The target is a bacterial universal stress protein.

Target sequence: MIKIEKILFPTDFSACSKHALKYALDIAVERGAKLYILHVIPKINVPVGTGGLTFPVSKLYEDMENEAKKNIYRLVPKRFMEKIQVENIIIRGTPFQEINKAAQKYDIDLITIATHGRTGLSHAILGSTAERVVRTAPCPVLCVRYRER

Starting binder sequence: MKIKEISFSEKGNLRLLVEDDDGREFIAEIVKEDGLKFLKLEFENGDEIMLFKKDGKFRFEDVEEFYKKYLLKQ

Here is the predicted structure of the unmutated complex.
């Protein structure tokens, strides 16, 4: 039987992801597990046509990081903060790669993730990030699908 | 936990109607599709929860373990 002491919850702050968070929180409370909340800021590729313009890529990243910090701070309801340990992680990179790296770095026992991200639309069972995670993760993955009504 | 019905999907996946000890019902299905193997639980609220393991091997005993370990509230 797999012991669940550490849960990784990757999020893009979408409605699908926030719905999946409920399952991650419930498991963390029931098992006394530490919850790691991860947001990956995707790399910004400046098009060749704008490479000679003064496009403030550093300012864009700063704004994305500040917004991510605000969103992640508000993500977990206060009633849970007294019941479980939560560690928030914001990192730049490719989502599925950083998720798998974090799972290894923190010795994660379970990844809980939404099936789909911000677009939330697909006939496929899993969105691209979730599919890559389930195929390469070093631990079990629990995928949660939310259907809007 | 008790199995109330056994059936098969159109694709031949085993489907179980399961009742927990509190009388709540859900559907469990062992799915093989698009190169993925997983245990899927479907709940009355419309949520679908899928468990993926590295070895991709699932047995019926895994349904009760999955439900009690990950989803049952105390």
């Amino acid at each position: 039987m797999i012991k669940i002491e550490k849960i990784l919850f990757p999020t893009d702050f979408s409605a699908c992801s926030k719905h999946a968070l409920k399952y991650a929180l419930d498991i963390a409370v029931e098992r006394g597990a530490k919850l790691y909340i991860l947001h990956v800021i995707p790399k910004i590729n400046v098009p060749v046509g704008t490479g000679g313009l003064t496009f403030p890529v550093s300012k864009l990243y700063e704004d994305m990081e500040n917004e991510a910090k605000k969103n992640i701070y508000r993500l977990v309801p206060k009633r849970f903060m007294e019941k479980i340990q939560v560690e928030n992680i914001i990192i730049r990179g490719t989502p599925f790669q950083e998720i798998n790296k974090a799972a290894q770095k923190y010795d994660i026992d379970l990844i809980t993730i939404a099936t789909h991200g911000r677009t939330g639309l697909s006939h496929a069972i899993l969105g691209s990030t979730a599919e890559r995670v389930v195929r390469t993760a070093p631990c079990p993955v629990l995928c949660v699908r939310y259907r809007e009504r | 936990m008790k199995i109330k019905e056994i059936s098969f999907s159109e694709k031949g996946n085993l489907r179980l109607l399961v009742e927990d000890d509190d009388g709540r019902e859900f559907i469990a299905e062992i799915v093989k599709e698009d190169g993925l193997k997983f245990l899927k639980l479907e709940f009355e609220n419309g949520d679908e929860i899928m468990l993926f393991k590295k070895d991709g091997k699932f047995r019926f005993e895994d349904v009760e373990e999955f439900y009690k370990k990950y989803l049952l509230k105390q």

All structures and binding changes here were predicted by computer; none was measured in the lab.

## Step 1: E65→Q/K69→L

E65→Q/K69→L, in the binder's helix, favored predicted binding. E65 had rested against target M1, whereas glutamine hydrogen-bonded to the backbone of target I2. K69 had made such a bond and touched target M1, I2 and I4; leucine instead found a nonpolar partner in target I27. Binder L51, K53 and F66 also closed onto I2. Either substitution could have helped, and the pair became the working design.

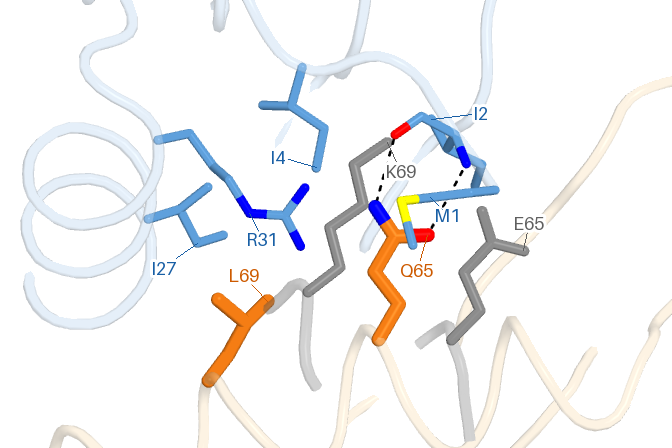
K69→L/E65→Q near target M1, I2, I4, I27 and R31, with the old binder laid onto the new pose (old side chains gray, new orange, target residues blue). Dashes in these pictures mark polar contacts in a single prediction; only those that persist from model to model count as bonds in the text.

## Step 2: D47→N/F52→E/K54→R

Here D47→N/F52→E/K54→R sharply lowered predicted binding, leaving no reliable pose, and was discarded. Binder D47 had hydrogen-bonded to target H19 and Y23, K54 had only grazed the target, and F52 had nestled against target L126, V134 and C143. A carboxylate on that hydrophobic patch was the likeliest culprit, though it was not tested alone.

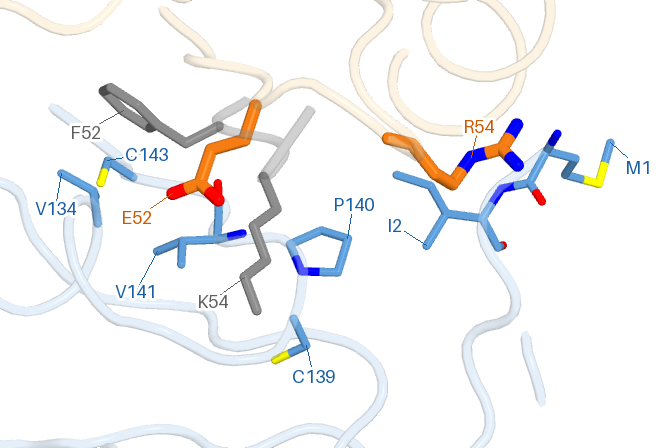
F52→E/K54→R laid onto the earlier pose, near target I2, V134, V141 and C143.

## Step 3: K73→E

With K73→E, the prediction was essentially no change. Both side chains lay against target Y23. Glutamate brought a like charge near target D26, perhaps offset by a new salt bridge from binder K68 to target E30. The working design kept lysine.

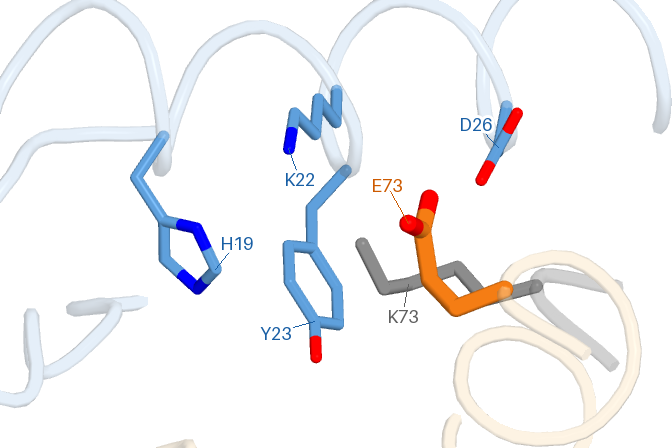
K73→E beside target H19, K22, Y23 and D26.

## Step 4: G46→R/D47→N

For G46→R/D47→N, modelled binding deteriorated relative to the working design. Arginine merely brushed target R147, as glycine had, while asparagine lost the aspartate's hydrogen bonds to target H19 and Y23. Removing a negative charge and adding a positive one beside the target's arginine-rich tail may also have hurt. Neither was kept.

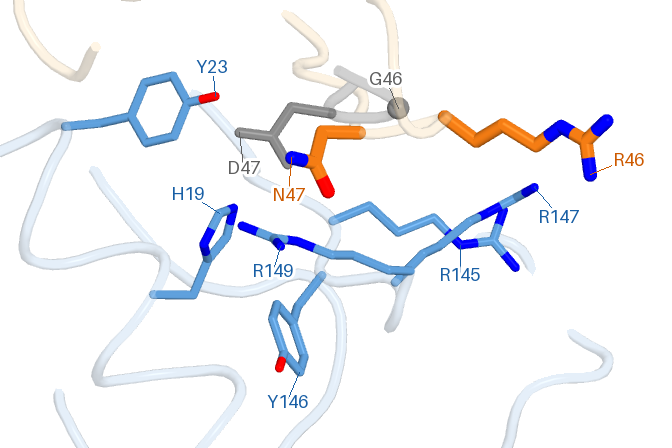
D47→N/G46→R near target H19, Y23, R145 and R147.

## Step 5: Q65→K

Q65→K, within the binding region, was predicted to disfavor binding strongly and was rejected. No convincing pose remained. Glutamine had hydrogen-bonded to the backbone of target I2; lysine, longer, positive and unable to accept a hydrogen bond, probably fitted poorly beside the target's amino terminus.

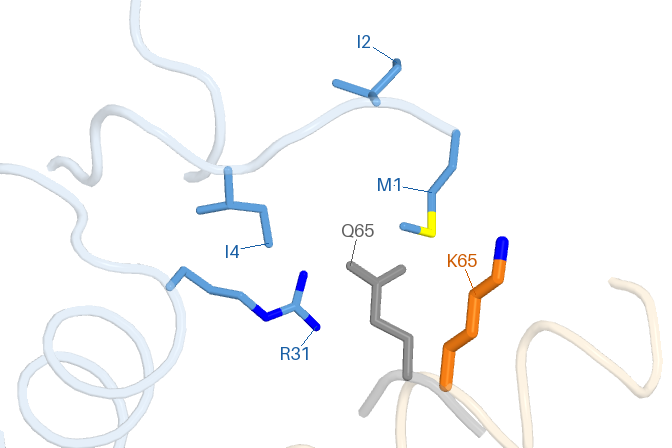
Q65→K with target M1, I2, I4 and R31.

## Step 6: D47→L

Here D47→L raised predicted binding and entered the working design. Leucine gave up the hydrogen bonds to target H19 and Y23 and lay against target Y23 and Y146. Next door, binder G46 gained a backbone hydrogen bond with target R147, extending the pairing between the binder's fifth strand and the target's last. Nonpolar contact with the tyrosines, together with that longer pairing, apparently outweighed the lost polar bonds.

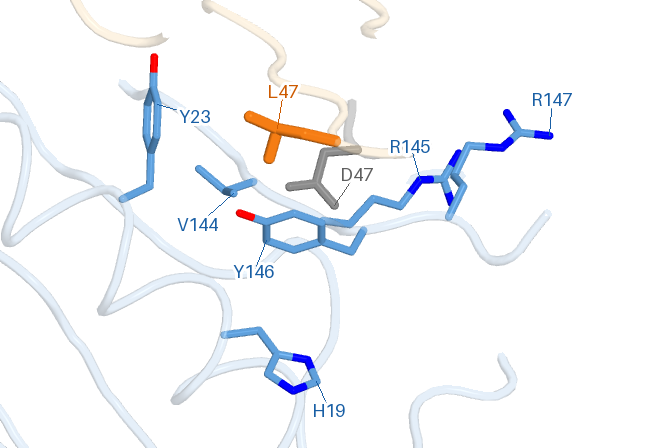
D47→L among target H19, Y23, V144, R145, Y146 and R147.

## Step 7: D34→N

Introducing D34→N left computed binding about the same, and it was not adopted at this step. This binder loop residue hydrogen-bonded to target R135 through its backbone in both versions, which may explain why its charge mattered little. Binder L36 gained contact with target V134, while Q65 eased away from target I2.

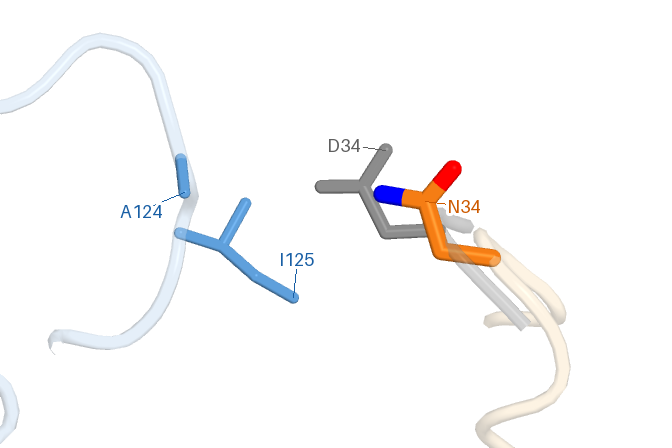
D34→N near target A124 and I125.

## Step 8: D34→N/Y70→M/K73→N

For D34→N/Y70→M/K73→N, predicted binding improved, and all three were carried forward. Binder N34 retained the backbone bond to target R135. Y70 had by now only skimmed target Y23, whereas flexible methionine settled against the ring. N73 lightly touched target K22 and D26, where lysine had no stable partner. Binder L47 lost target Y146, and I49 lost Y23. Since D34→N alone had been neutral, the helix substitutions probably contributed, but their shares could not be separated.

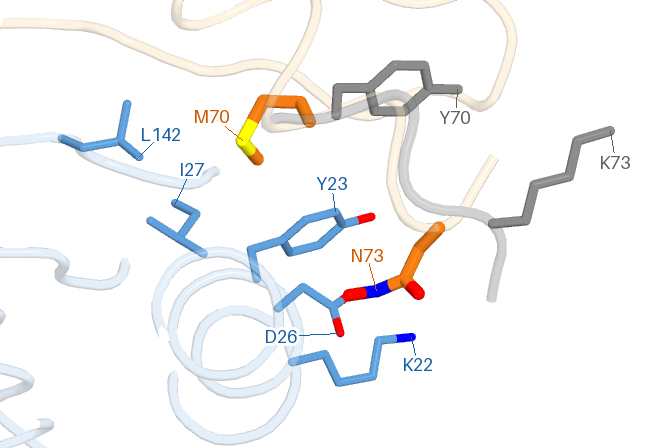
K73→N/Y70→M with target K22, Y23, D26, I27 and L142.

## Step 9: K54→L

K54→L, in the loop after the binder's fifth strand, disfavored modelled binding and was dropped. Lysine had hardly reached target A137 and P138, while leucine made real contact with target P138 and C139. However, binder Q65 lost its packing against target I2, and F66 against target L110. The local gain may have cost the helix its seating.

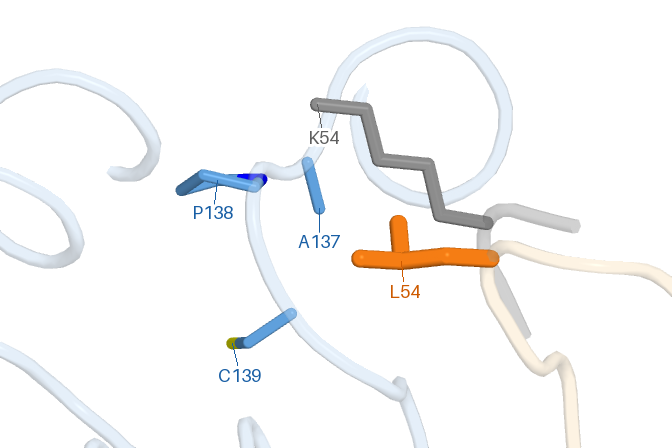
K54→L beside target A137, P138 and C139.

## Step 10: E44→P/I49→V/V63→I

Here E44→P/I49→V/V63→I lowered predicted binding and was set aside. Binder positions 44 and 63 had no lasting target contact before or after. Valine at 49 kept isoleucine's contact with target L142 and added V144. The contacts did not explain the decline; an effect on the binder's own fold was possible.

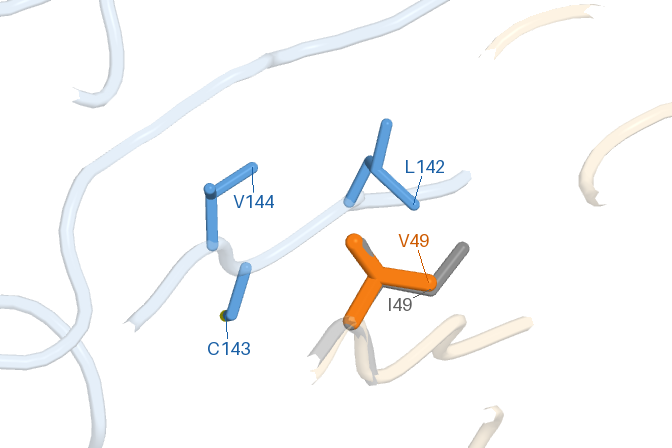
I49→V against target L142, C143 and V144.

## Step 11: K37→I/I49→V

With K37→I/I49→V, the computed verdict was a large impairment, so neither was retained. Binder position 37 stayed off the interface, and valine still met target L142. Binder M50 lost target T115, but other contacts formed, leaving the size of the drop unexplained. I49→V had now featured in two losses, though never alone.

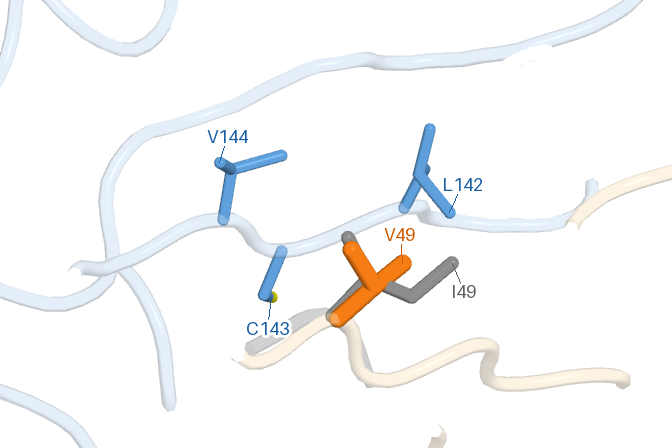
I49→V with target L142, C143 and V144.

## Step 12: L51→V/F52→H/L72→Q

For L51→V/F52→H/L72→Q, predicted binding deteriorated greatly, and the working design stood. Binder H52 preserved the backbone bond to target V141 and the contact with V134, but lost L126 and C143. V51 no longer reached target I2, and Q72 scarcely touched target E30, against which leucine had rested. Binder F38 picked up target L126 and V134, apparently without making up for the thinner hydrophobic contact.

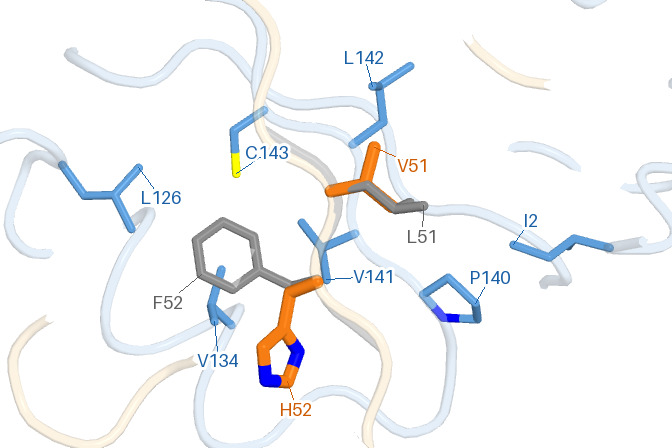
F52→H/L51→V near target I2, L126, V134, V141, L142 and C143.

## Step 13: L47→D/E48→S/F52→V

L47→D/E48→S/F52→V, all in the binder's fifth strand, heavily disfavored predicted binding and was discarded. Aspartate largely let go of target Y23, serine lost glutamate's salt bridge to target R145, and valine reached target V134 but not L126 or C143. The backbone bonds to target R145 and V141 survived, suggesting that strand pairing needed the support of side chains.

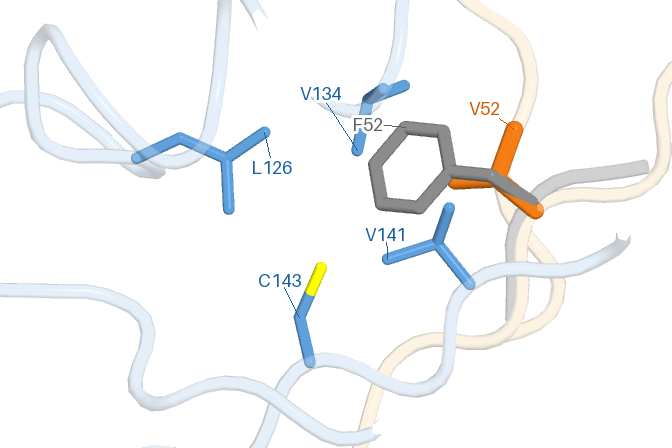
F52→V facing target L126, V134, V141 and C143.

## Step 14: Y67→H

Here Y67→H kept modelled binding steady. Neither side chain at this binder helix position engaged the target consistently, and a new contact between binder M70 and target V144 made no evident difference. Tyrosine stayed.

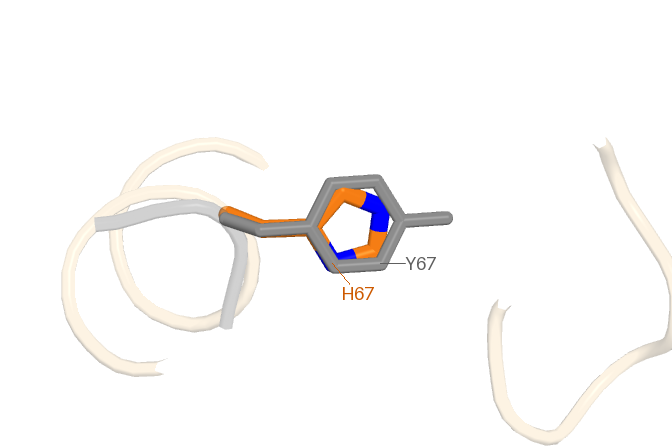
Y67→H, with no target residue close enough to draw.

## Step 15: M50→H/Q65→K/N73→K

Introducing M50→H/Q65→K/N73→K severely impaired predicted binding, with no trustworthy pose, and the variant was rejected. Binder M50 had lain against target T115 and C143, Q65 had held target M1 and I2, and N73 had been marginal. Q65→K alone had already upset the pose, so little could be inferred about the other two.

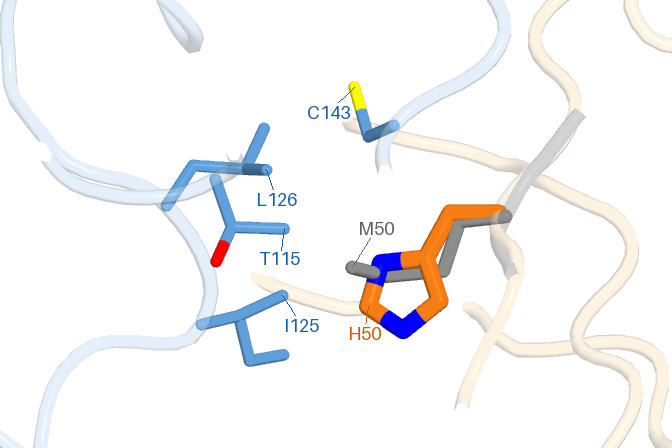
M50→H near target T115, I125, L126 and C143.

## Step 16: L17→F/L71→I

For L17→F/L71→I, expected binding remained about level. Neither binder position, in the second strand and the helix respectively, held a target contact before or after, and both stayed hydrophobic. The working design was unchanged.

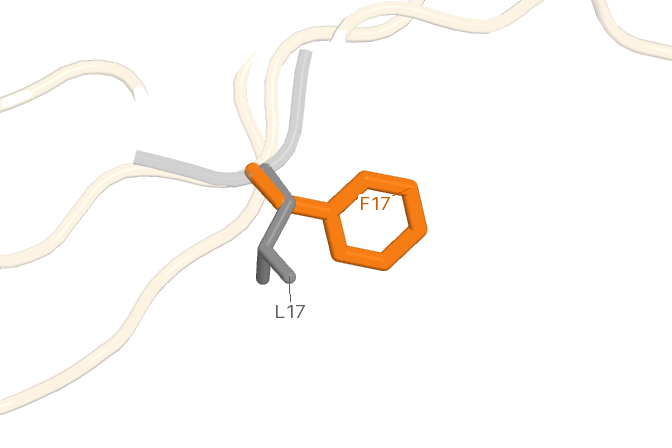
L17→F, with no target residue near enough to show.

## Step 17: N34→Y/F52→L

N34→Y/F52→L strongly disfavored predicted binding, yielded no dependable pose and was not kept. Binder N34 had bonded to target R135 through its backbone, and F52 had covered target L126, V134 and C143. Leucine may have been too small for that patch, or tyrosine too bulky for the loop.

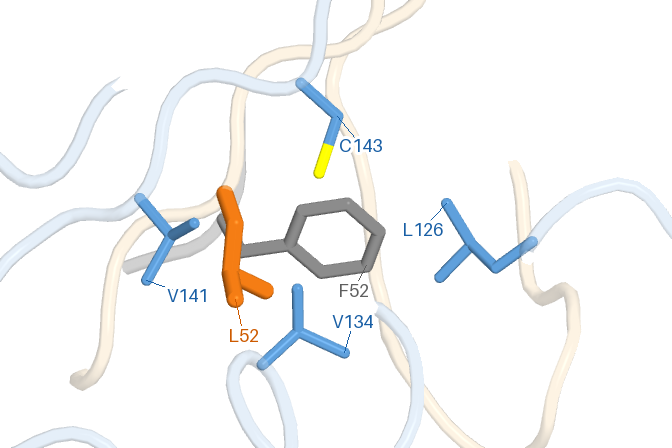
F52→L laid onto the earlier pose, with target L126, V134, V141 and C143.

## The final design

The best design came from step 8 and carried D34→N/D47→L/E65→Q/K69→L/Y70→M/K73→N. Its predicted binding was far better than the starting binder's, with a confidently modelled interface.

Final binder sequence: MKIKEISFSEKGNLRLLVEDDDGREFIAEIVKENGLKFLKLEFENGLEIMLFKKDGKFRFEDVEQFYKLMLLNQ

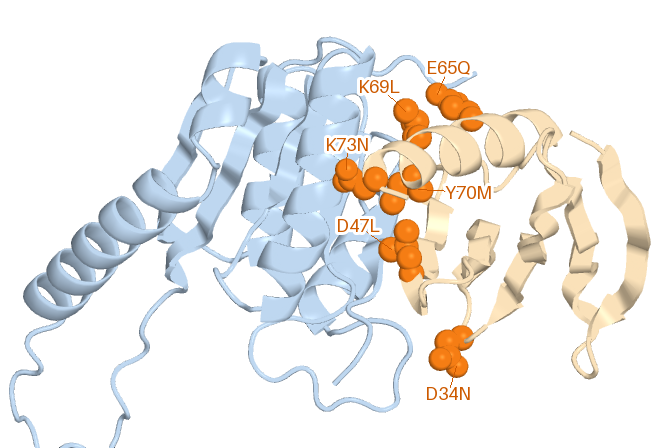
The final complex, with the target pale blue, the binder pale orange and side chains that differ from the start as orange spheres.

## What the target wants

The predictions favored a binder strand paired with the target's last strand, through backbone bonds from binder E48, M50 and F52 to target R145, C143 and V141. Along it, they favored leucine over aspartate at 47 against target Y23, and a large aromatic at 52 across target L126, V134 and C143. Every replacement of F52 fared far worse, although always alongside other substitutions. The best design also kept an acid at 48 for target R145 and sizeable hydrophobics at 49, 50 and 51. On the flank, binder L36 and F38 covered target V134 and I125, while position 34 accepted aspartate or asparagine.

On the binder's helix, the favored arrangement was neutral, hydrogen-bonding Q65 at target I2, followed by nonpolar side chains: F66 against target I2, I4, L110 and L142, L69 against I27, and M70 against Y23. Positions 17, 67, 71 and 73 appeared tolerant of the changes tried. The predictions argued most directly against lysine at 65 and leucine at 54, and more tentatively against shrinking the strand's hydrophobic side chains, making them polar, or adding positive charge near the target's arginine-rich tail.